Antibody variants against a Fis family transcriptional regulator

The target is a Fis family transcriptional regulator: MKALGKREMGRLERELVACLTDACETAKAEIVGFSWLTHRLDPEDFPGSLRITWVFEQEADKAAAVAGDAKARMLALTCQALDHAGIQLDHPAWHVRYDSEEACARVHGGDWGKRLQGH

The starting antibody Fv, numbered sequentially along each chain: VH: QVQLVQSGAEVKKPGSSVKVSCKASGGNKGEGISSWVRQAPGQGLEYLGEVFPDSGYTNYNKKFKGRVTITADKSTSTAYMELSSLRSEDTAVYYCARDFLLGSPGGGFMAYWGQGTMVTVSS VL: DVVMTQSPLSLPVTLGQPASISCRSSQSLLSKNGKYYLNWFQQRPGQSPRRLIYKVSNRDSGVPDRFSGSGSGTDFTLKISRVEAEDVGVYYCMQDTKDTDTFGQGTKLEIK

Here is the predicted structure of the unmutated complex.
Amino acid sequence: MKALGKREMGRLERELVACLTDACETAKAEIVGFSWLTHRLDPEDFPGSLRITWVFEQEADKAAAVAGDAKARMLALTCQALDHAGIQLDHPAWHVRYDSEEACARVHGGDWGKRLQGH
Amino acid sequence: QVQLVQSGAEVKKPGSSVKVSCKASGGNKGEGISSWVRQAPGQGLEYLGEVFPDSGYTNYNKKFKGRVTITADKSTSTAYMELSSLRSEDTAVYYCARDFLLGSPGGGFMAYWGQGTMVTVSS
Amino acid sequence: DVVMTQSPLSLPVTLGQPASISCRSSQSLLSKNGKYYLNWFQQRPGQSPRRLIYKVSNRDSGVPDRFSGSGSGTDFTLKISRVEAEDVGVYYCMQDTKDTDTFGQGTKLEIK
Repeated sequence: MKALGKREMGRLERELVACLTDACETAKAEIVGFSWLTHRLDPEDFPGSLRITWVFEQEADKAAAVAGDAKARMLALTCQALDHAGIQLDHPAWHVRYDSEEACARVHGGDWGKRLQGH
Repeated sequence: QVQLVQSGAEVKKPGSSVKVSCKASGGNKGEGISSWVRQAPGQGLEYLGEVFPDSGYTNYNKKFKGRVTITADKSTSTAYMELSSLRSEDTAVYYCARDFLLGSPGGGFMAYWGQGTMVTVSS
Repeated sequence: DVVMTQSPLSLPVTLGQPASISCRSSQSLLSKNGKYYLNWFQQRPGQSPRRLIYKVSNRDSGVPDRFSGSGSGTDFTLKISRVEAEDVGVYYCMQDTKDTDTFGQGTKLEIK
């Protein structure tokens, strides 16, 4: 993608947020233990810095989903959201992370701001 | 339970500026779009603008002719709205609203609202 | 900017009876991903607004199923199947599809 100005980045992020919300609603209906997802990006290193984190309530549910068919589904939903937002990635799977409320509570006291900084 | 807590009421003179803060607390699940809306006494809701926390992109209602500045500080989970060149017509309750894109069915735009901040502009 | 027009602006209703609020936009709200980002908010007396419905018809958590939303294109409707005393307040539609988000004027729901 071309380098984007600040206005263009903001509009793209709003489109991404809308598309990821749709993916999230779909996944809540299909994937056991899935709770929410979010994104982070650095506008100075885009699209390479983009990270999509899929969050489960419990580690066990996350582990089962990542080891099973749900992993391919989460990647497909992520790619669909990125495509609708007009974001092209060379290796989309490298931009997807999996986490849990249980792990965040144990390691970061439930502070997702701190948890996501390390991703 | 996410809560948005805004700074206290303000009384301002015409021509001055006001800066209202909005802090998220209580189970912060990542940052979303921070939006600002106002309501003059007895009137409806009026959108002021928004800020995207990661990109820093802002979008403002053109009616304010550049008098509005919206910023976010991710380290404190706090958003700010500054309105300059105040007029008596700017007397209103100012609300912050947040979109926590977190995969809940209740997530999305303006899902959570602050308690409001009364700003009174009088000479 | 997209102008959002609500009708009626004042809606007195007898307890237990249905209520219907119309919201019309000055241009189509269809986004490029085929969705409508049309929302409904409730503001009870003395309170902050509360989102009721997002994306036309999806109820927020904790919103009773007597609230429903529908519509497409430029025409959208909020329905309350049986009005209860706690439903008193002002209802706003809002679009977040276009550059500047815009609210309708509000519809004040009152019990007769």

All structures and effects on binding here are computed, not measured, and reflect a model's assessment of the interface.

Mutant 1. VH F52M with VH S55Y is predicted to bind worse than the start, which remains the current lead. In CDR-H2, F52 lies against target G10, E13 and R14, while VH S55 touches target M9 and hydrogen-bonds to E13. The mutations replace a flat ring with a flexible chain and a small hydroxyl side chain with a bulky one. Either could spoil the fit, but the mutant cannot be placed reliably, so its contacts are unknown.

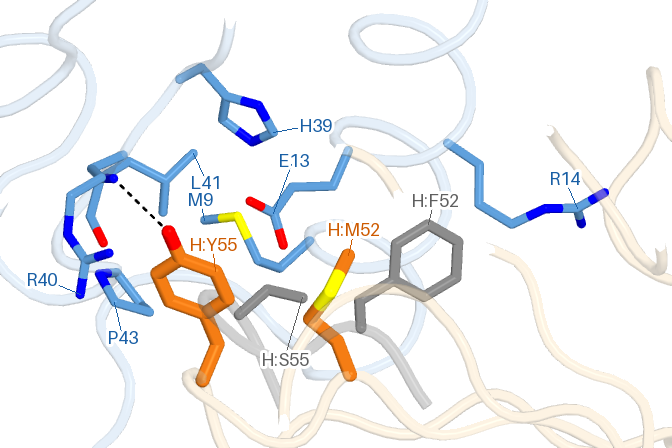
VH F52M and S55Y near target M9, E13 and R14, with old side chains gray, new ones orange and target residues blue. These views use one predicted model apiece and draw its polar contacts as dashes; the text goes by what most predictions agree on, which may be fewer bonds.

Mutant 2. VH G30Q with VH L102W leaves predicted binding about the same. Position 30 of CDR-H1 makes no lasting contact as either glycine or glutamine. In CDR-H3, the tryptophan rests on target W36 where the leucine meets T38, and VH D54 stops packing against target L41. This looks like an exchange of contacts with no net benefit, and neither mutation is kept.

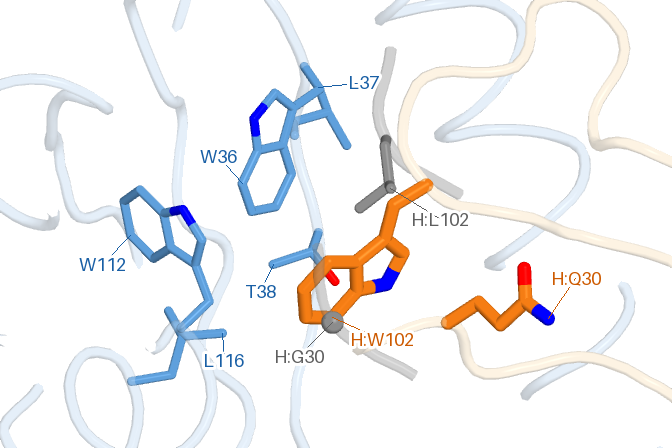
VH G30Q and L102W near target W36, L37 and T38.

Mutant 3. VH G30F with VH F109H also brings no clear predicted change. The new phenylalanine reaches target T38, and the histidine keeps the old ring's contact with target R14 while adding a hydrogen bond. VH D54 again loses its packing on target L41. Extra contacts need not make a better interface, and the current lead stays.

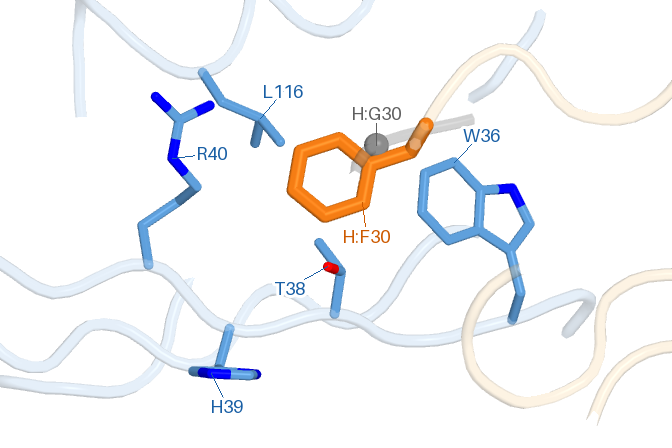
VH G30F near target W36, T38 and R40.

Mutant 4. VH G30P with VH L101P gives a large predicted gain. Neither original residue holds a steady contact, but VH P30 now nestles against target W36, T38, W112 and L116, and VH P101 also meets target W36. Proline offers a compact nonpolar ring that sits well against tryptophan, and it restricts the backbone, so it may both fill this patch and steady the loops. The credit belongs to the pair, and both enter the current lead.

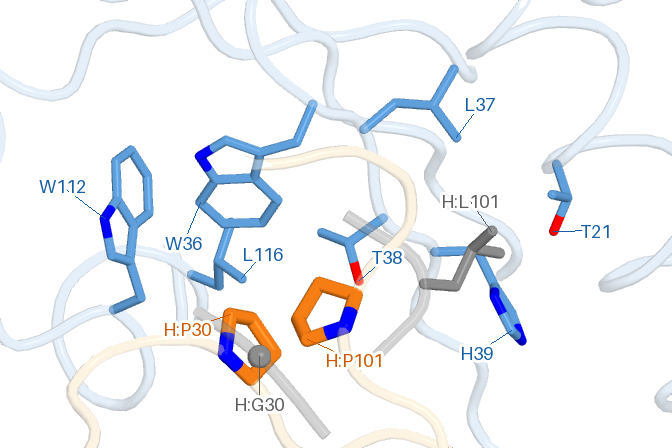
VH G30P and L101P near target W36, T38, W112 and L116.

Mutant 5. With VH G108V and VL D96G, the design is predicted to bind better. The valine reaches target T21, giving CDR-H3 a contact that glycine lacks. VL position 96 trades a salt bridge to target R14 for a hydrogen bond from its own backbone, perhaps affordable because that arginine has other acidic partners. VH F52 also gains contacts with target G10 and V17, although VH K29 loses its salt bridge to target E101. Both mutations are carried forward.

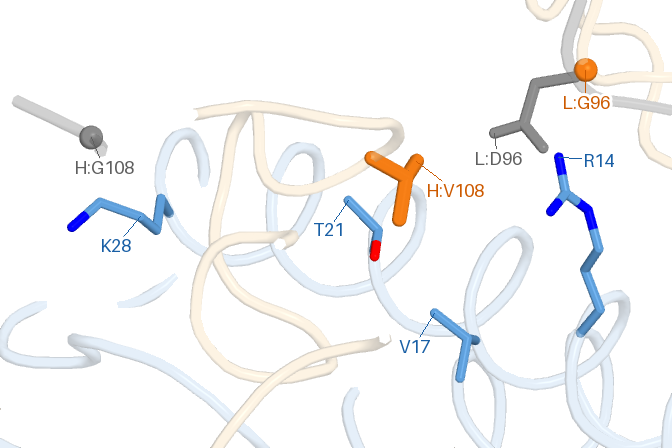
VH G108V and VL D96G near target R14, V17 and T21.

Mutant 6. VH D54N with VH L102I is about as likely to bind as the current lead, by the model. The asparagine stays against target R40, losing the salt bridge but hydrogen-bonding to the backbone of target L41. VH position 102 shifts from target V17 and H39 to L20, C24 and L37, while VH V108 leaves target T21. Gains and losses appear to cancel, and the pair is set aside.

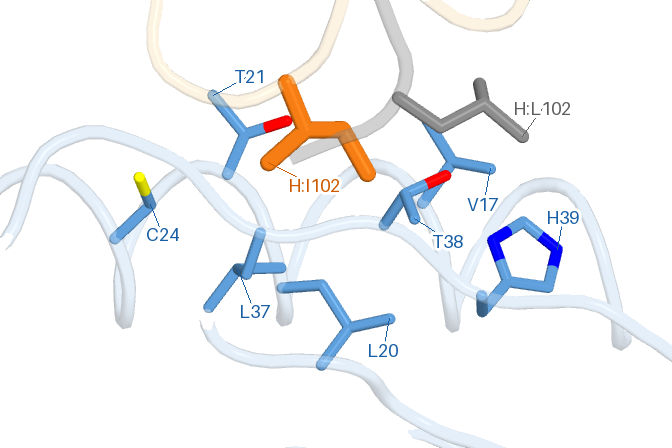
VH L102I near target V17, L20, C24 and L37.

Mutant 7. VH N59Q with VL K35N is a predicted loss. VH N59 hydrogen-bonds to the backbone of target G10 and R11, whereas glutamine only touches those residues. Its extra methylene probably carries the amide out of position. VL N35 gains a hydrogen bond to target D22, but CDR-H3 contacts also rearrange, so the cause is not isolated. The current lead is unchanged.

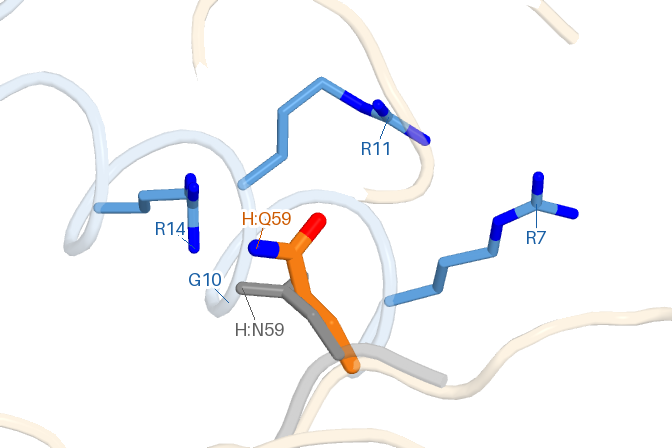
VH N59Q near target G10, R11 and R14.

Mutant 8. VH K29L with VL G96Y is predicted to bind worse and is dropped. Leucine lies against target W36 much as lysine does. The clearer change is at VL position 96, where glycine's backbone hydrogen bond to target R14 gives way to a glancing contact. A bulky side chain may keep that backbone from approaching, though the VH mutation could contribute too.

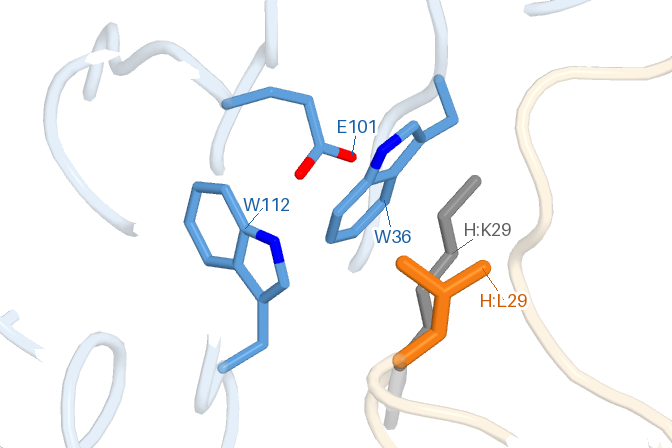
VH K29L near target W36, E101 and W112.

Mutant 9. VH Y57R with VL Y54V produces a large predicted loss. VH Y57 covers a nonpolar patch of target M9, L41 and P43, whereas arginine only grazes R7, G10 and E13. A charged side chain is plausibly a poor match for that patch. VH N59 also loses its hydrogen bond to target R11, while VL position 54, in the framework, gives up just a faint contact with target E25. Neither mutation is kept.

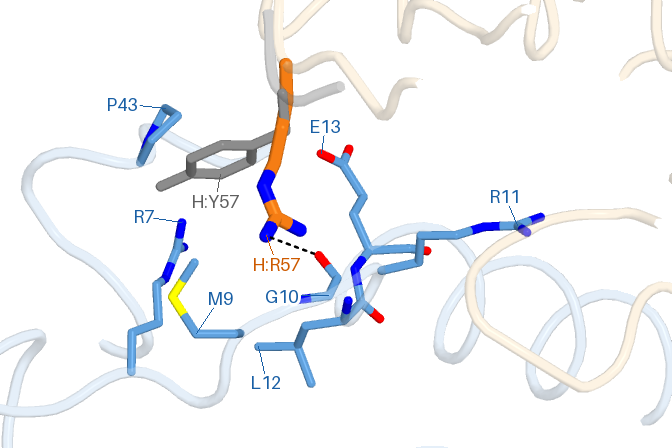
VH Y57R near target R7, M9, G10, E13 and P43.

Mutant 10. VL Y37F with VL Y54G makes little predicted difference, so the current lead stands. Phenylalanine still rests on target A18 but lacks the hydroxyl that bonds to target D22, and glycine no longer brushes target E25. New polar contacts from VH N28 and K29 may compensate. Since VL Y54 can be removed here without evident cost, VH Y57R is the likelier cause of the previous loss.

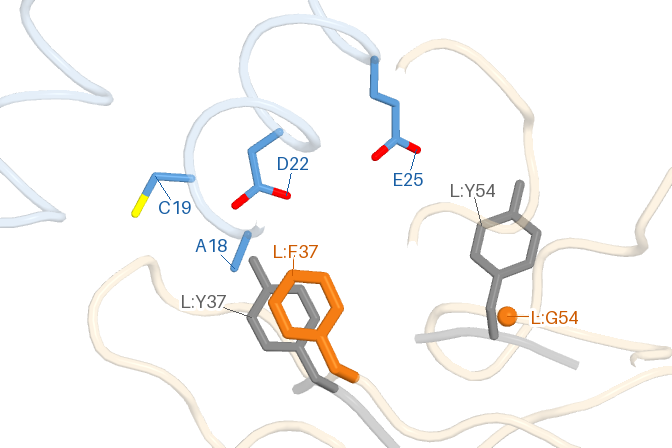
VL Y37F and Y54G near target A18, D22 and E25.

Mutant 11. VH E50L with VH D54G is far less likely to bind, by the model, and is discarded. Leucine still touches target R14 but cannot replace glutamate's salt bridge, and glycine loses both packing and a salt bridge with target R40. VH N59 also loses its hydrogen bonds to the target backbone. Mutant 6 tolerates an uncharged VH position 54, which points toward VH E50 as the more important charge, although glycine removes more than asparagine does.

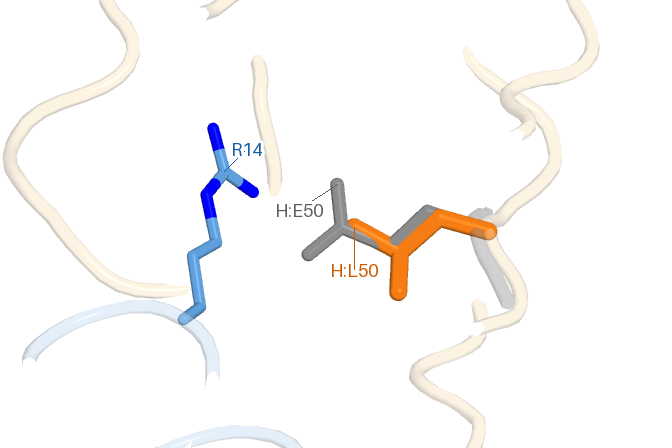
VH E50L beside target R14.

Mutant 12. For VH K29F with VL G96S, the result is a predicted loss. The phenylalanine does not keep lysine's contact with target W36, and neighboring VH P30 slips off target W36 and L116. Serine, like tyrosine in mutant 8, loses the backbone hydrogen bond to target R14, suggesting that even a small side chain can disturb it. Both mutants alter the same two positions, so their effects remain entangled. The current lead is retained.

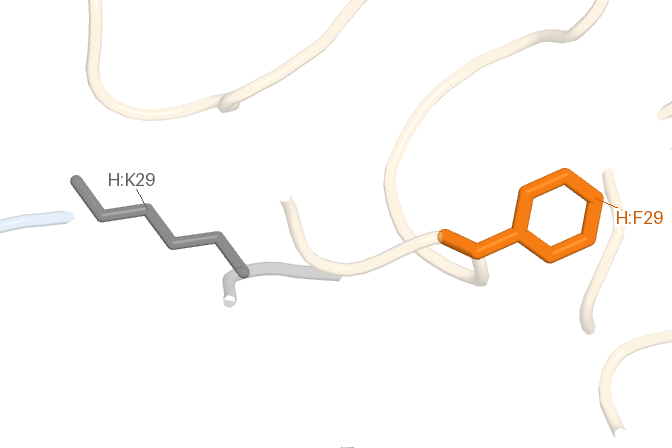
VH K29F, with the old binder overlaid on the new pose and no target residue near enough to draw.

Mutant 13. VH G32I with VH Y57L is predicted to bind better. Isoleucine adds a nonpolar contact with target V17 where glycine has none. Leucine keeps tyrosine's contacts with target M9 and P43 and exchanges L41 for K6 and G10. Set beside the arginine mutant, this suggests that VH position 57 suits a hydrophobic side chain, aromatic or not. VH P101 also picks up target W36, while VH L102 leaves target V17 and H39. Both mutations join the current lead, their separate shares unknown.

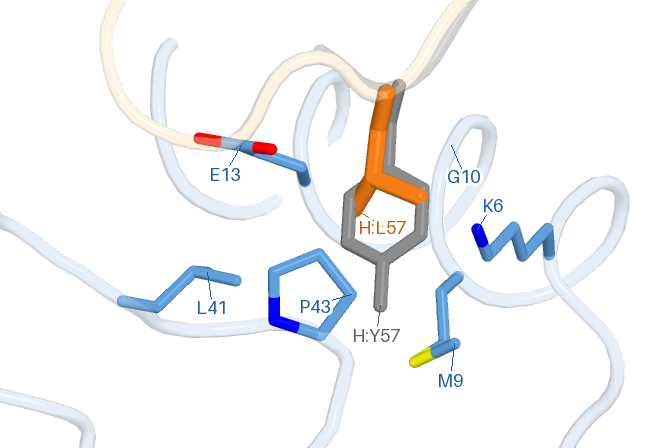
VH Y57L near target K6, M9, G10 and P43.

Mutant 14. VH N59E with VL K32L is less likely to bind, by the model, and is not kept. Glutamate touches target R14 and retains the hydrogen bond to the backbone of target R11, but loses the one to G10. VL position 32 only skims target H84 either way. Glutamate, like glutamine, is longer than asparagine, and it also lacks the amide's hydrogen-bond donor, so poorer backbone recognition is a reasonable explanation.

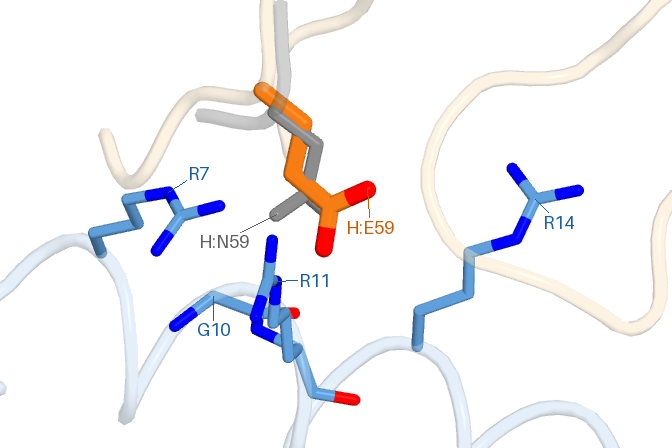
VH N59E near target G10, R11 and R14.

Mutant 15. VL K32T with VL T97K leaves predicted binding essentially level. The new threonine hydrogen-bonds to the backbone of target H84, while VL position 97 stays in marginal contact with target E15. Both positions seem peripheral, which may be why the added bond yields no clear benefit. Neither mutation is carried forward.

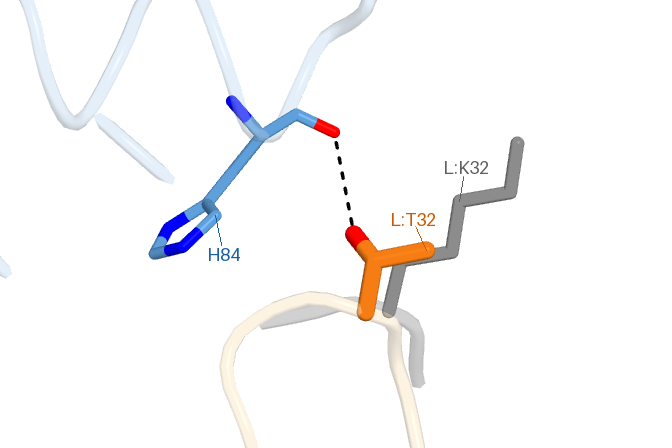
VL K32T beside target H84.

The best design overall is mutant 13, which carries VH G30P, G32I, Y57L, L101P and G108V together with VL D96G. It is predicted to bind far better than the start, and its interface is modelled with confidence.

Its sequence is: VH: QVQLVQSGAEVKKPGSSVKVSCKASGGNKPEIISSWVRQAPGQGLEYLGEVFPDSGLTNYNKKFKGRVTITADKSTSTAYMELSSLRSEDTAVYYCARDFPLGSPGGVFMAYWGQGTMVTVSS VL: DVVMTQSPLSLPVTLGQPASISCRSSQSLLSKNGKYYLNWFQQRPGQSPRRLIYKVSNRDSGVPDRFSGSGSGTDFTLKISRVEAEDVGVYYCMQGTKDTDTFGQGTKLEIK

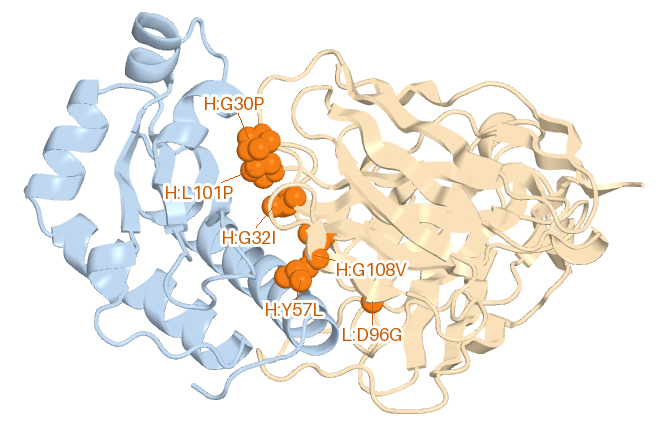
The final complex, with the target pale blue, the binder pale orange and side chains that differ from the start as orange spheres.

The predictions favor a binder that surrounds target R14, with acidic side chains at VH 50 and VL 101, aromatic rings at VH 52 and 109, and a backbone hydrogen bond from glycine at VL 96. Nearby, they favor asparagine at VH 59 for the backbone of target G10 and R11, and retain a small serine at VH 55 for target E13. VL K35 and K55 supply positive charge opposite target D22.

On the nonpolar surfaces, the predictions favor prolines at VH 30 and 101 against target W36 and T38, isoleucine at VH 32 against target V17, and a hydrophobic residue at VH 57 over target M9 and P43. Valine at VH 108 is less certain, as its contact does not persist in the final interface. Because the mutations come in pairs, each single-position preference is an inference.

The changes to avoid, by the model, are stripping the acids from VH 50 and 54 together, placing arginine at VH 57, lengthening VH 59, combining VH F52M with S55Y, and replacing VH K29 along with VL G96. An added contact alone is no assurance of a predicted gain.